Notes on designing a small protein binder for an Acidaminobacter acetyltransferase

The surface the binder covers is a mixed one: broad aromatic side chains, a few nonpolar residues, several acidic residues and some scattered arginines, contributed by the helices, strands and loops of the target. The target is the [ribosomal protein bS18]-alanine N-acetyltransferase from Acidaminobacter, an enzyme that acetylates the N-terminal alanine of a ribosomal protein. Every structure and every binding outcome below is computed; none of it has been measured.

Target sequence: MSLSDVDRVAALEVLSFTTPWPRSAIEEELASNERAHYFVYLVDEKILGYCGMWLILDEGHITNLAIDPEARGKGHGQEMLSLFMKEAEALGAVALTLEVRSGNASAIHVYEKAGFVSMGVRKGYYLDSGEDALIMWKTLQRGDQFER

Starting binder sequence: MEETIDLADGFRLYVVVEGNRIELELYKNGRLVLYAVAENGKVVEPKVEEDLEIIREIVGVIRQLHRSGKYRYLYRYLLEAL

Modelled complex:
């Protein structure tokens, strides 16, 4: 993701979240957060989605993942996540983790199909609703695992 | 200004804002696990628990703040402290 992508990503934020990240916050994240890695998902040169993480040590903590509502239900979410996991491996991530609303069955299904496994619950994690978060993990590099 | 924010999994964040200075104290079940001061938008002299499991939990708290509308402005200071 580059600065030229920020206007389109900000538009997707508005379509996807009740409290979207303002454009300036996206720019600051790209410019000054050395742990942040954000990617745009392109189909026919159009940005249809984005995904990002904070790479902390060797673990990718997924921050944002969104698909244009008009592109949903067509396998684009799974394709984007597959490409993102490949990029995360190239950056040195050996695992990915995320939190997802416990009631978001559609997103949970996408993550399970990609090989994420539920590992716990954070009660009351979503401050806007008090909803619980499901904690999910995916191991990326099985043959390269190191003792922890 | 002073504020106390209750977070998931027994975390509590104390925030003190004085002009261009923000002081942050993050507790897990009464134990200080992260301390940071930000001056003019930059973190100085951070102190963070070194246990990997605690670090993973702290990142989860930072992501909780990142997704909040009201407290989103705090996440960058906490993340920079890691």
């Amino acid at each position: 993701m580059s600065l030229s992508d920020v206007d389109r990503v900000a538009a997707l934020e508005v379509l996807s979240f009740t409290t979207p990240w303002p454009r300036s916050a996206i720019e600051e994240e790209l410019a000054s957060n050395e742990r942040a890695h954000y990617f745009v998902y392109l189909v026919d040169e159009k940005i249809l989605g984005y995904c990002g993480m904070w790479l902390i040590l060797d673990e990718g903590h997924i921050t944002n993942l969104a698909i244009d509502p008009e592109a949903r239900g067509k396998g684009h979410g799974q394709e984007m996540l597959s490409l993102f996991m490949k990029e995360a491996e190239a950056l040195g991530a050996v695992a990915l983790t995320l939190e997802v609303r416990s009631g978001n069955a559609s997103a949970i299904h996408v993550y399970e199909k990609a090989g994420f496994v539920s590992m716990g619950v954070r009660k009351g994690y979503y401050l806007d609703s008090g909803e619980d978060a499901l904690i999910m993990w995916k191991t990326l590099q099985r043959g390269d695992q190191f003792e922890r | 200004m002073e504020e106390t924010i209750d977070l998931a999994d027994g975390f509590r964040l104390y925030v003190v804002v004085e002009g261009n200075r923000i002081e942050l104290e993050l507790y897990k079940n009464g134990r200080l696990v992260l301390y940071a001061v930000a001056e003019n938008g930059k973190v100085v002299e951070p102190k963070v628990e070194e246990d990997l499991e605690i670090i993973r939990e702290i990142v989860g708290v930072i992501r909780q703040l990142h997704r909040s509308g009201k407290y989103r402005y705090l996440y960058r200071y906490l993340l920079e402290a890691l």

The starting binder is an 82-residue miniprotein that meets the target mainly through two helices. On helix 1, binder R56 forms a salt bridge with target E59, R63 forms one with E99 and lies against W54, and Q64 hydrogen-bonds with Y125. On helix 2, Y75 reaches E29, R76 pairs with E28, and L79 rests on W54 and I56. Near the start of the chain, A8 touches Y125 and D9 pairs with R122. At the far end, the backbone of L82 hydrogen-bonds with R35. Each variant below is compared with the incumbent, meaning the best design so far.

Predicted binding to the target after G60A and R63K: improved by a large margin. This variant becomes the incumbent. Both substitutions are on helix 1. At 60, glycine offers only its backbone hydrogen bond to Y125; alanine keeps that bond and also touches R122. At 63, lysine keeps arginine's salt bridge with E99, its side-chain hydrogen bond to the backbone of I62 and its contact with W54, while exchanging L98 for T63. Elsewhere, D9 loses its salt bridge with R122. A plausible reason for the gain is that alanine adds a little nonpolar surface while lysine preserves the positive charge facing E99, but the two changes are not separated.

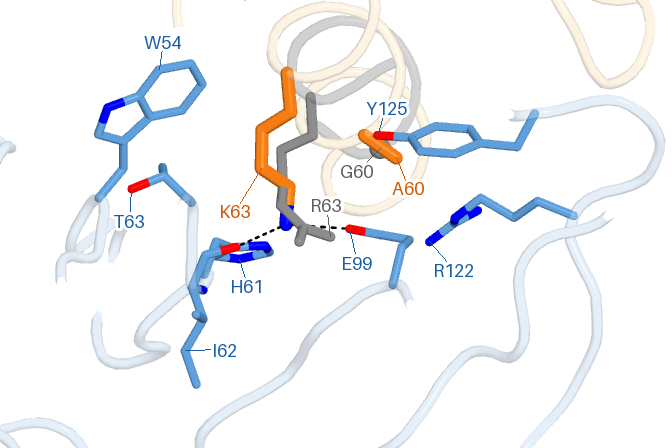
The R63K and G60A substitutions near target residues W54, T63, E99, R122 and Y125, with the old side chains in gray, the new ones in orange and the target's residues in blue. In every panel, a dashed line is a polar contact in that particular model; the text goes by what most predictions agree on, which may be fewer bonds.

P46A, K47R and V59I together: no real change in binding, according to the prediction. The incumbent stays. Positions 46 and 47 lie in a loop that makes no lasting contact with the target, before or after. V59, on helix 1, sits against I56 and H61, and isoleucine sits against the same two residues. Valine and isoleucine are both branched and nonpolar, differing little in size, which probably explains why the exchange matters so little.

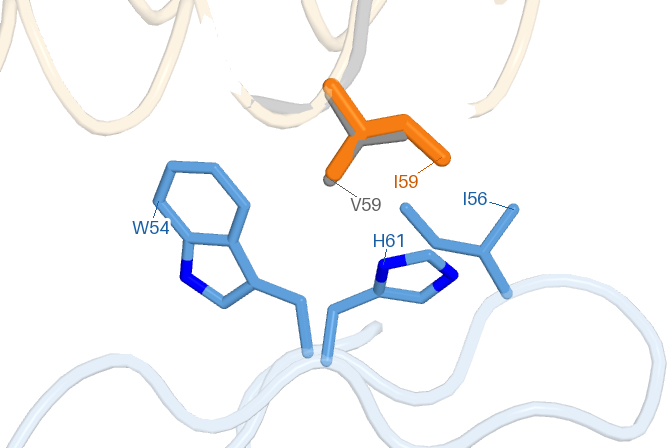
The V59I substitution beside target residues W54, I56 and H61.

So here is how the R56Q and R76T variant fares: it is predicted to bind the target worse. The incumbent is kept. On helix 1, R56 has a salt bridge with E59 and touches H61 and W137; glutamine manages a hydrogen bond to E59 and still touches W137, but leaves H61. On helix 2, R76 pairs with E28 and its side chain hydrogen-bonds to the backbone of S32; threonine only grazes E28. Both substitutions remove a positive charge facing an acidic residue, and the loss at one or both positions may be what hurts. The pair cannot be pulled apart.

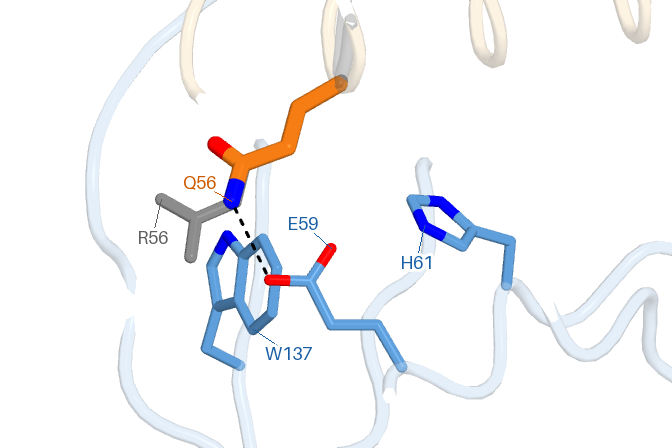
The R56Q substitution facing target residues E59, H61 and W137.

As far as predicted binding goes, R56L with Q64N is strongly detrimental, and the incumbent remains in place. Leucine at 56 keeps the contact with W137 but loses E59 and H61. Asparagine at 64, also on helix 1, retains all of glutamine's listed contacts: a side-chain hydrogen bond to the backbone of Y125, and packing against Y125 and L127. The contacts therefore point towards position 56, where an uncharged leucine cannot pair with E59. That is only an inference, since the substitutions are made together.

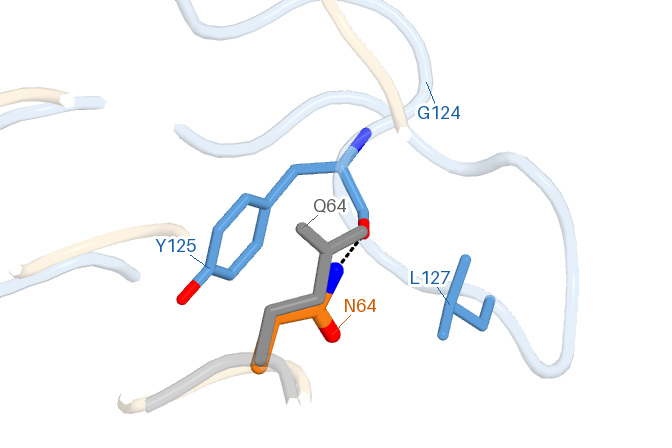
The Q64N substitution near target residues G124, Y125 and L127.

With E57M and R67L, the binder is predicted to rank about alongside the incumbent, which is not replaced. E57, on helix 1, makes only slight contact with R122, and so does methionine. R67, further along the same helix, has much more to lose: a salt bridge with E13, contacts with F17 and W21, and a side-chain hydrogen bond to the backbone of T19. Leucine leaves only a hydrogen bond from its own backbone to T19. Meanwhile D9 regains its salt bridge with R122. The contacts do not really explain why so large a loss costs so little.

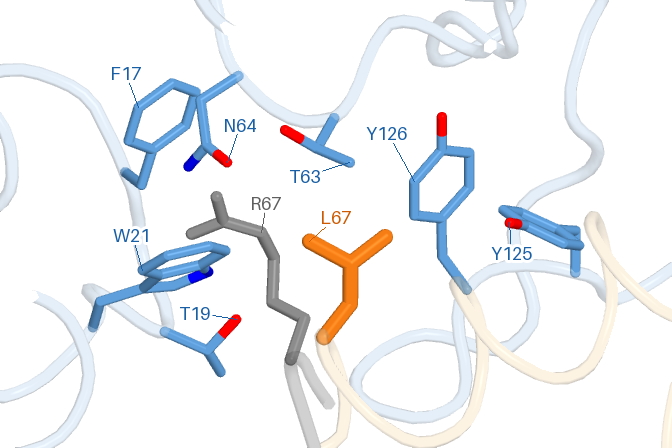
The R67L substitution in its pocket of target residues, including F17, T19, W21 and T63.

Under E57Q, the predicted affinity of this binder hardly moves, so the incumbent stands. Glutamine, like glutamate, touches R122 only lightly. D9 again forms a salt bridge with R122, as it does in the previous variant, which also removes the charge at 57. Perhaps D9 pairs more readily with R122 when no second negative charge sits nearby, though the exchange brings no predicted benefit overall.

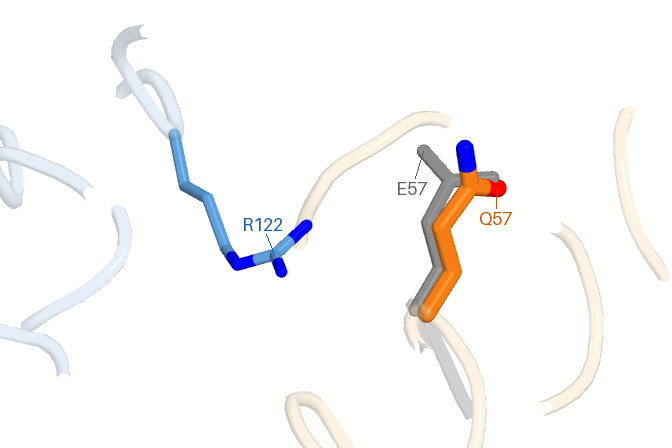
The E57Q substitution close to target residue R122.

Predicted binding to the target after A8K: essentially unchanged. The incumbent carries on. A8 sits on strand 1 and rests against the ring of Y125. Lysine moves over to G124 instead, and D9 beside it loses its contact with R122. Lysine's long, charged side chain finds no acidic partner here, so its extra reach probably buys little.

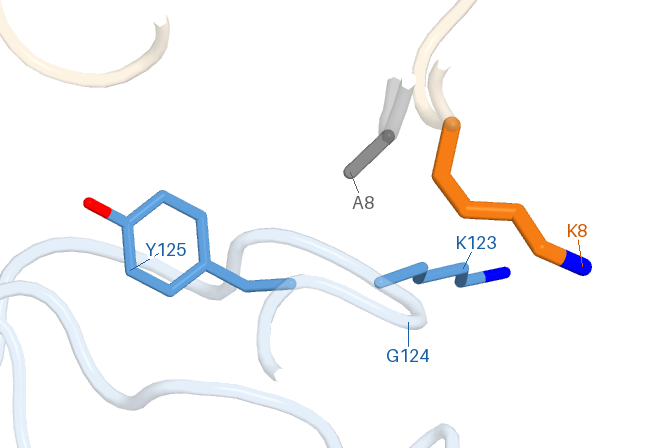
The A8K substitution near target residues K123, G124 and Y125.

L79P: a worse binder, by prediction, and the incumbent is retained. L79 lies on helix 2, where it rests on R35 and W54 and its backbone hydrogen-bonds with R35. Proline gives up those contacts for I56 and L57. The surroundings shift as well: Y75 leaves E29 for N33 and R35, and R76 loses its salt bridge with E28. Proline is rigid and tends to disturb a helix, which may be why the change spreads beyond its own position.

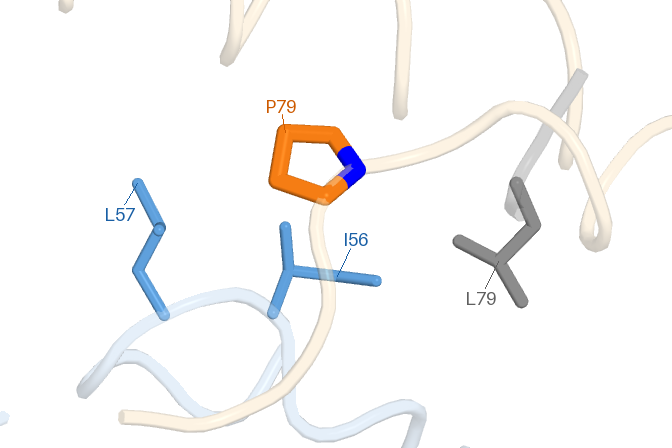
The L79P substitution with target residues I56 and L57, the old binder laid onto the new pose.

So, the R76E variant: it is predicted to bind the target worse, and the incumbent does not change. In the incumbent, R76 on helix 2 forms a salt bridge with E28, and its side chain hydrogen-bonds to the backbone of S32. Glutamate places a negative charge close to that same E28 and loses both interactions. R72 gains a hydrogen bond to the backbone of P20, while R67 leaves W21. Here a single substitution is isolated, and repulsion between like charges is the likely reason.

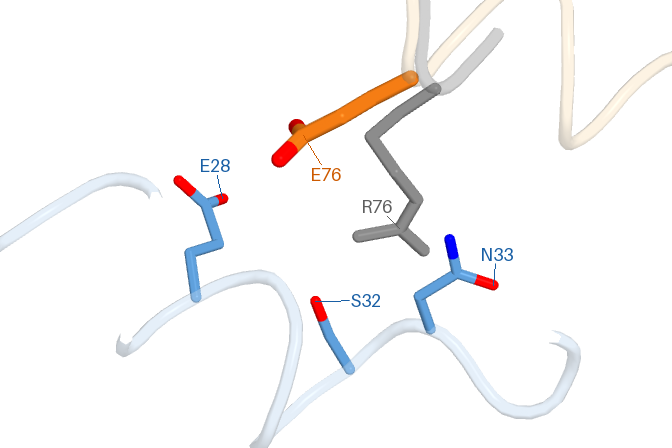
The R76E substitution facing target residues E28, S32 and N33.

As far as predicted binding goes, L52E, H66M and R76P together are beneficial, and this variant becomes the incumbent. At 52, on helix 1, leucine only skims L57 and E59, while glutamate settles against L57. At 66, also on helix 1, histidine touches W21 and W54; methionine keeps W21. At 76, on helix 2, proline abandons the salt bridge with E28 and touches nothing lasting. Elsewhere, D9 pairs with R122 again, and I55 and R56 both reach L57. Methionine's flexible, nonpolar side chain may suit the aromatic W21, but three substitutions arrive together and none can be credited alone. What does follow is that the salt bridge at 76 can be given up in this combination.

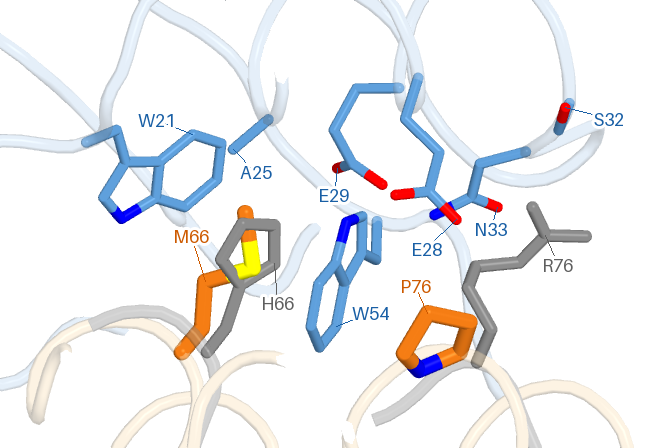
The H66M and R76P substitutions around target residues W21, E28, E29, S32 and W54.

With R72V, the binder is predicted to rank above the incumbent and so takes its place. Position 72 is on helix 2, where arginine lies against P22; valine lies against P22 too. The new contacts appear nearby: Y71 reaches L127, and Y75 gains contact with A25 and a side-chain hydrogen bond to that residue's backbone. This substitution stands alone, so the gain belongs to it. A compact nonpolar side chain is probably a better match for proline than a charged one with no acidic partner.

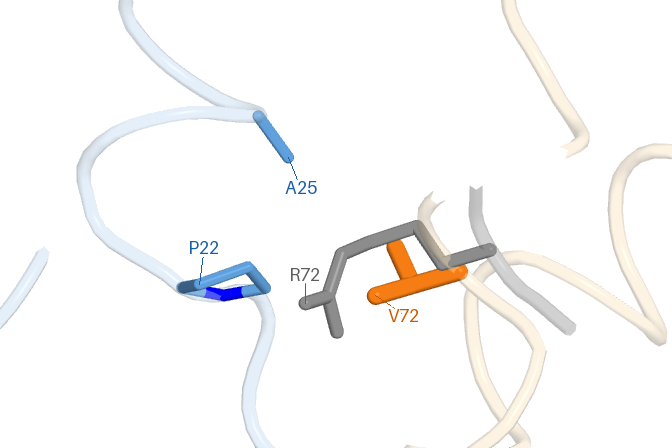
The R72V substitution beside target residues P22 and A25.

Under L82Y, the predicted affinity of this binder moves sharply downward, and the incumbent holds. L82 is the last residue of the chain, and its contribution is a backbone hydrogen bond with R35. Tyrosine presses against R35 and I56 but loses that bond. L79 loses its own backbone hydrogen bond to R35, and R56 loses L57. The bulk of the tyrosine ring may push the end of the chain out of place.

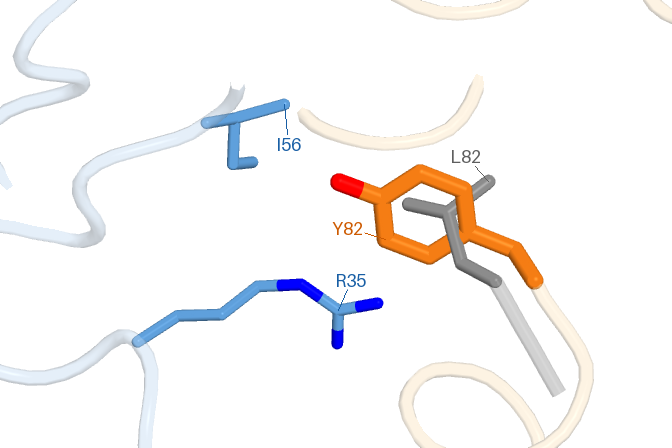
The L82Y substitution near target residues R35 and I56.

Predicted binding to the target after A60V and K63L: reduced by a large margin, leaving the incumbent as it was. Valine at 60 keeps the backbone hydrogen bond to Y125 and the contact with R122, and adds contact with the Y125 side. Leucine at 63 still touches W54 and T63 but loses the salt bridge with E99 and the hydrogen bond to the backbone of I62. Further off, R67 loses its salt bridge with E13, A8 leaves Y125 and R56 leaves W137. An uncharged leucine cannot answer E99, which may account for part of the loss, though valine's extra bulk cannot be excluded.

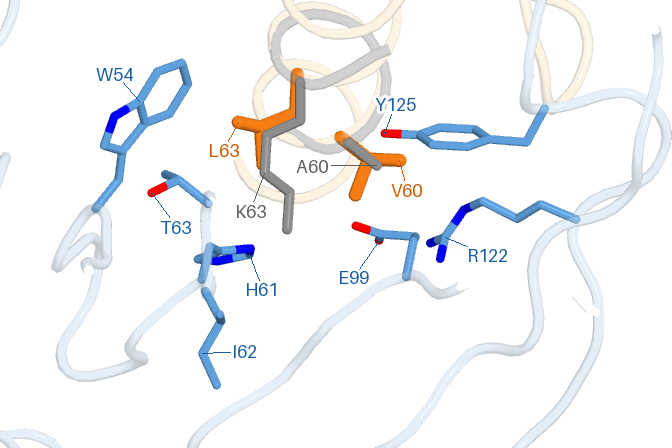
The K63L and A60V substitutions near target residues W54, T63, E99, R122 and Y125.

E57M with R67S: a worse binder, as predicted, and the incumbent survives. Methionine at 57 again touches R122 only slightly. Serine at 67 keeps the backbone hydrogen bond to T19 but loses the salt bridge with E13, the contacts with F17 and W21, and the side-chain hydrogen bond to T19. Leucine at 67, paired with the same E57M, made little difference against an earlier incumbent, so lost charge alone is not a sufficient explanation. Serine's small size may matter more, but the backgrounds differ.

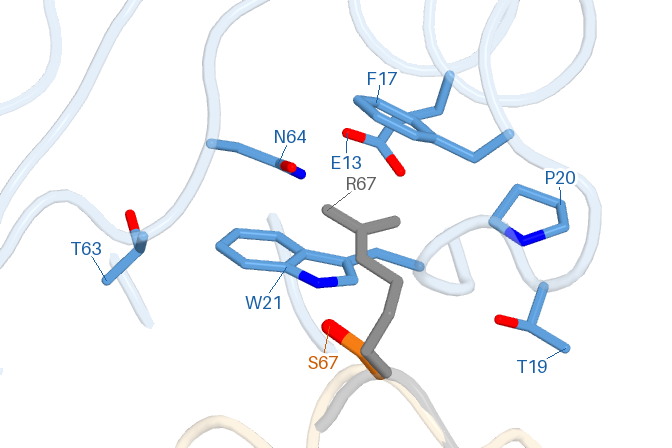
The R67S substitution among target residues E13, F17, T19 and W21.

So here is the I55W, K63Y and Y75K variant: it is predicted to bind the target far worse, and the incumbent stays. On helix 1, tryptophan at 55 loses L57 and only brushes R35 and I56. Tyrosine at 63 touches W21, W54, T63 and Y125, but gives up the salt bridge with E99. On helix 2, lysine at 75 gains salt bridges with E28 and E29, yet loses tyrosine's contact and hydrogen bond with A25. The loss of charge facing E99 may contribute, but no single substitution can be blamed.

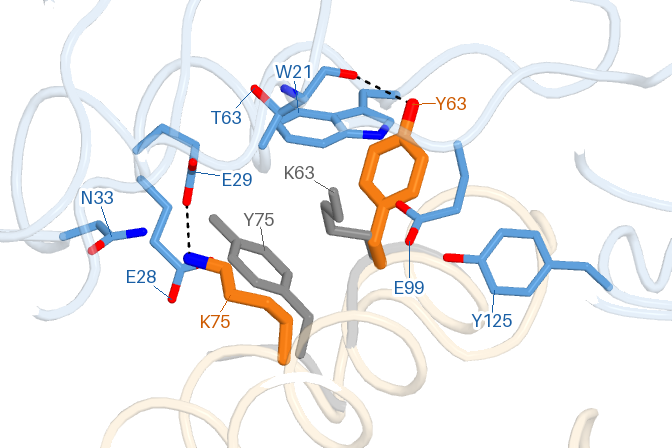
The K63Y and Y75K substitutions around target residues W21, E28, E29, T63 and E99.

As far as predicted binding goes, Q64Y is detrimental, and the incumbent is unchanged. Tyrosine at 64 keeps its backbone hydrogen bond to Y125 and its contacts with Y125 and L127, but loses glutamine's side-chain hydrogen bond to the backbone of Y125. Y71 leaves L127, and R67 loses W21 and its side-chain hydrogen bond to T19. The larger ring probably crowds its neighbors.

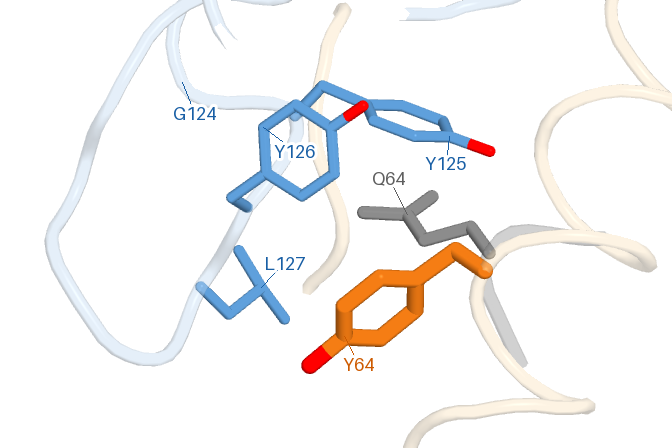
The Q64Y substitution near target residues G124, Y125, Y126 and L127.

With Y75W and L82K, the binder is predicted to rank far below the incumbent, which is kept. Tryptophan at 75 still touches A25, E28 and E29, but loses W54 and both of tyrosine's hydrogen bonds, to E29 and to the backbone of A25. Lysine at 82 loses the backbone hydrogen bond to R35 and brings a positive charge close to it; L79 loses its bond to R35 too. Repulsion at 82 is a likely contributor, but the two substitutions are not separated.

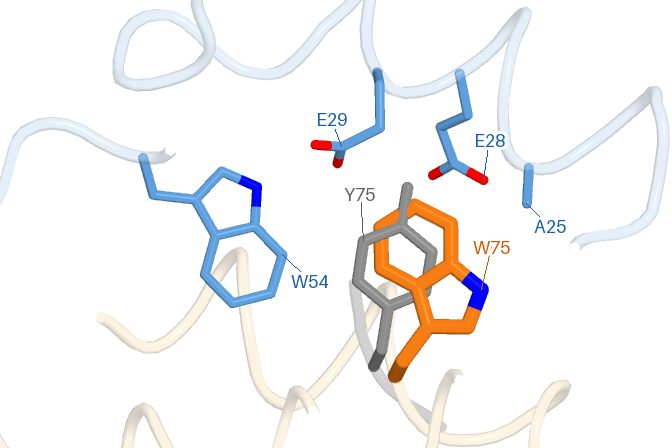
The Y75W substitution against target residues A25, E28, E29 and W54.

The incumbent at this point is the overall best: the starting binder with L52E, G60A, R63K, H66M, R72V and R76P. It is predicted to bind far better than the start.

Final binder sequence: MEETIDLADGFRLYVVVEGNRIELELYKNGRLVLYAVAENGKVVEPKVEEDEEIIREIVAVIKQLMRSGKYVYLYPYLLEAL

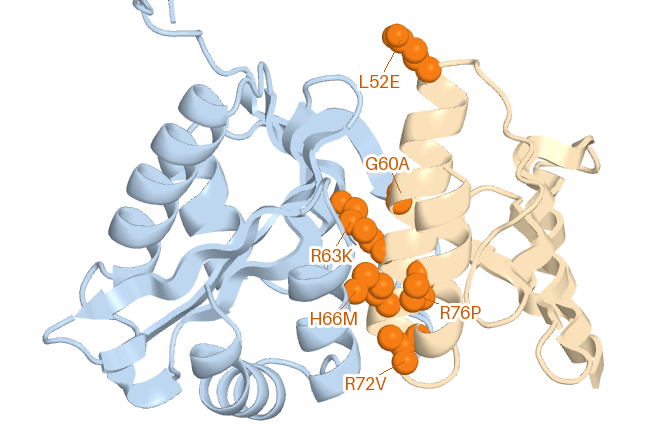
The whole final complex, with the target in pale blue, the binder in pale orange and the side chains that differ from the start shown as orange spheres.

What does this target want from a binder? On helix 1, the predictions favor a positive charge at 56 facing E59 and another at 63 facing E99, although every uncharged replacement there was tested alongside other changes. Position 60 suits a small residue, with alanine in the best design. Position 64 suits glutamine: tyrosine alone is predicted to be worse, while asparagine's effect is unresolved. Position 59 wants a branched nonpolar residue, valine or isoleucine. Position 66 accepts methionine against W21. Arginine at 67 makes many contacts, but how much it matters depends on the replacement and perhaps the background.

On helix 2, position 72 favors compact, nonpolar valine against P22, the clearest single gain. Tyrosine at 75 combines ring contacts with hydrogen bonds, and neither lysine nor tryptophan appears in a successful variant. Position 76 should not carry a negative charge beside E28; proline works there within a combination. Leucine is favored at 79 and at 82, where contact with R35 runs through the backbone. Avoid proline at 79, and bulk or probably positive charge at 82. Positions 8 and 57 look tolerant, so they are less promising places to seek gains.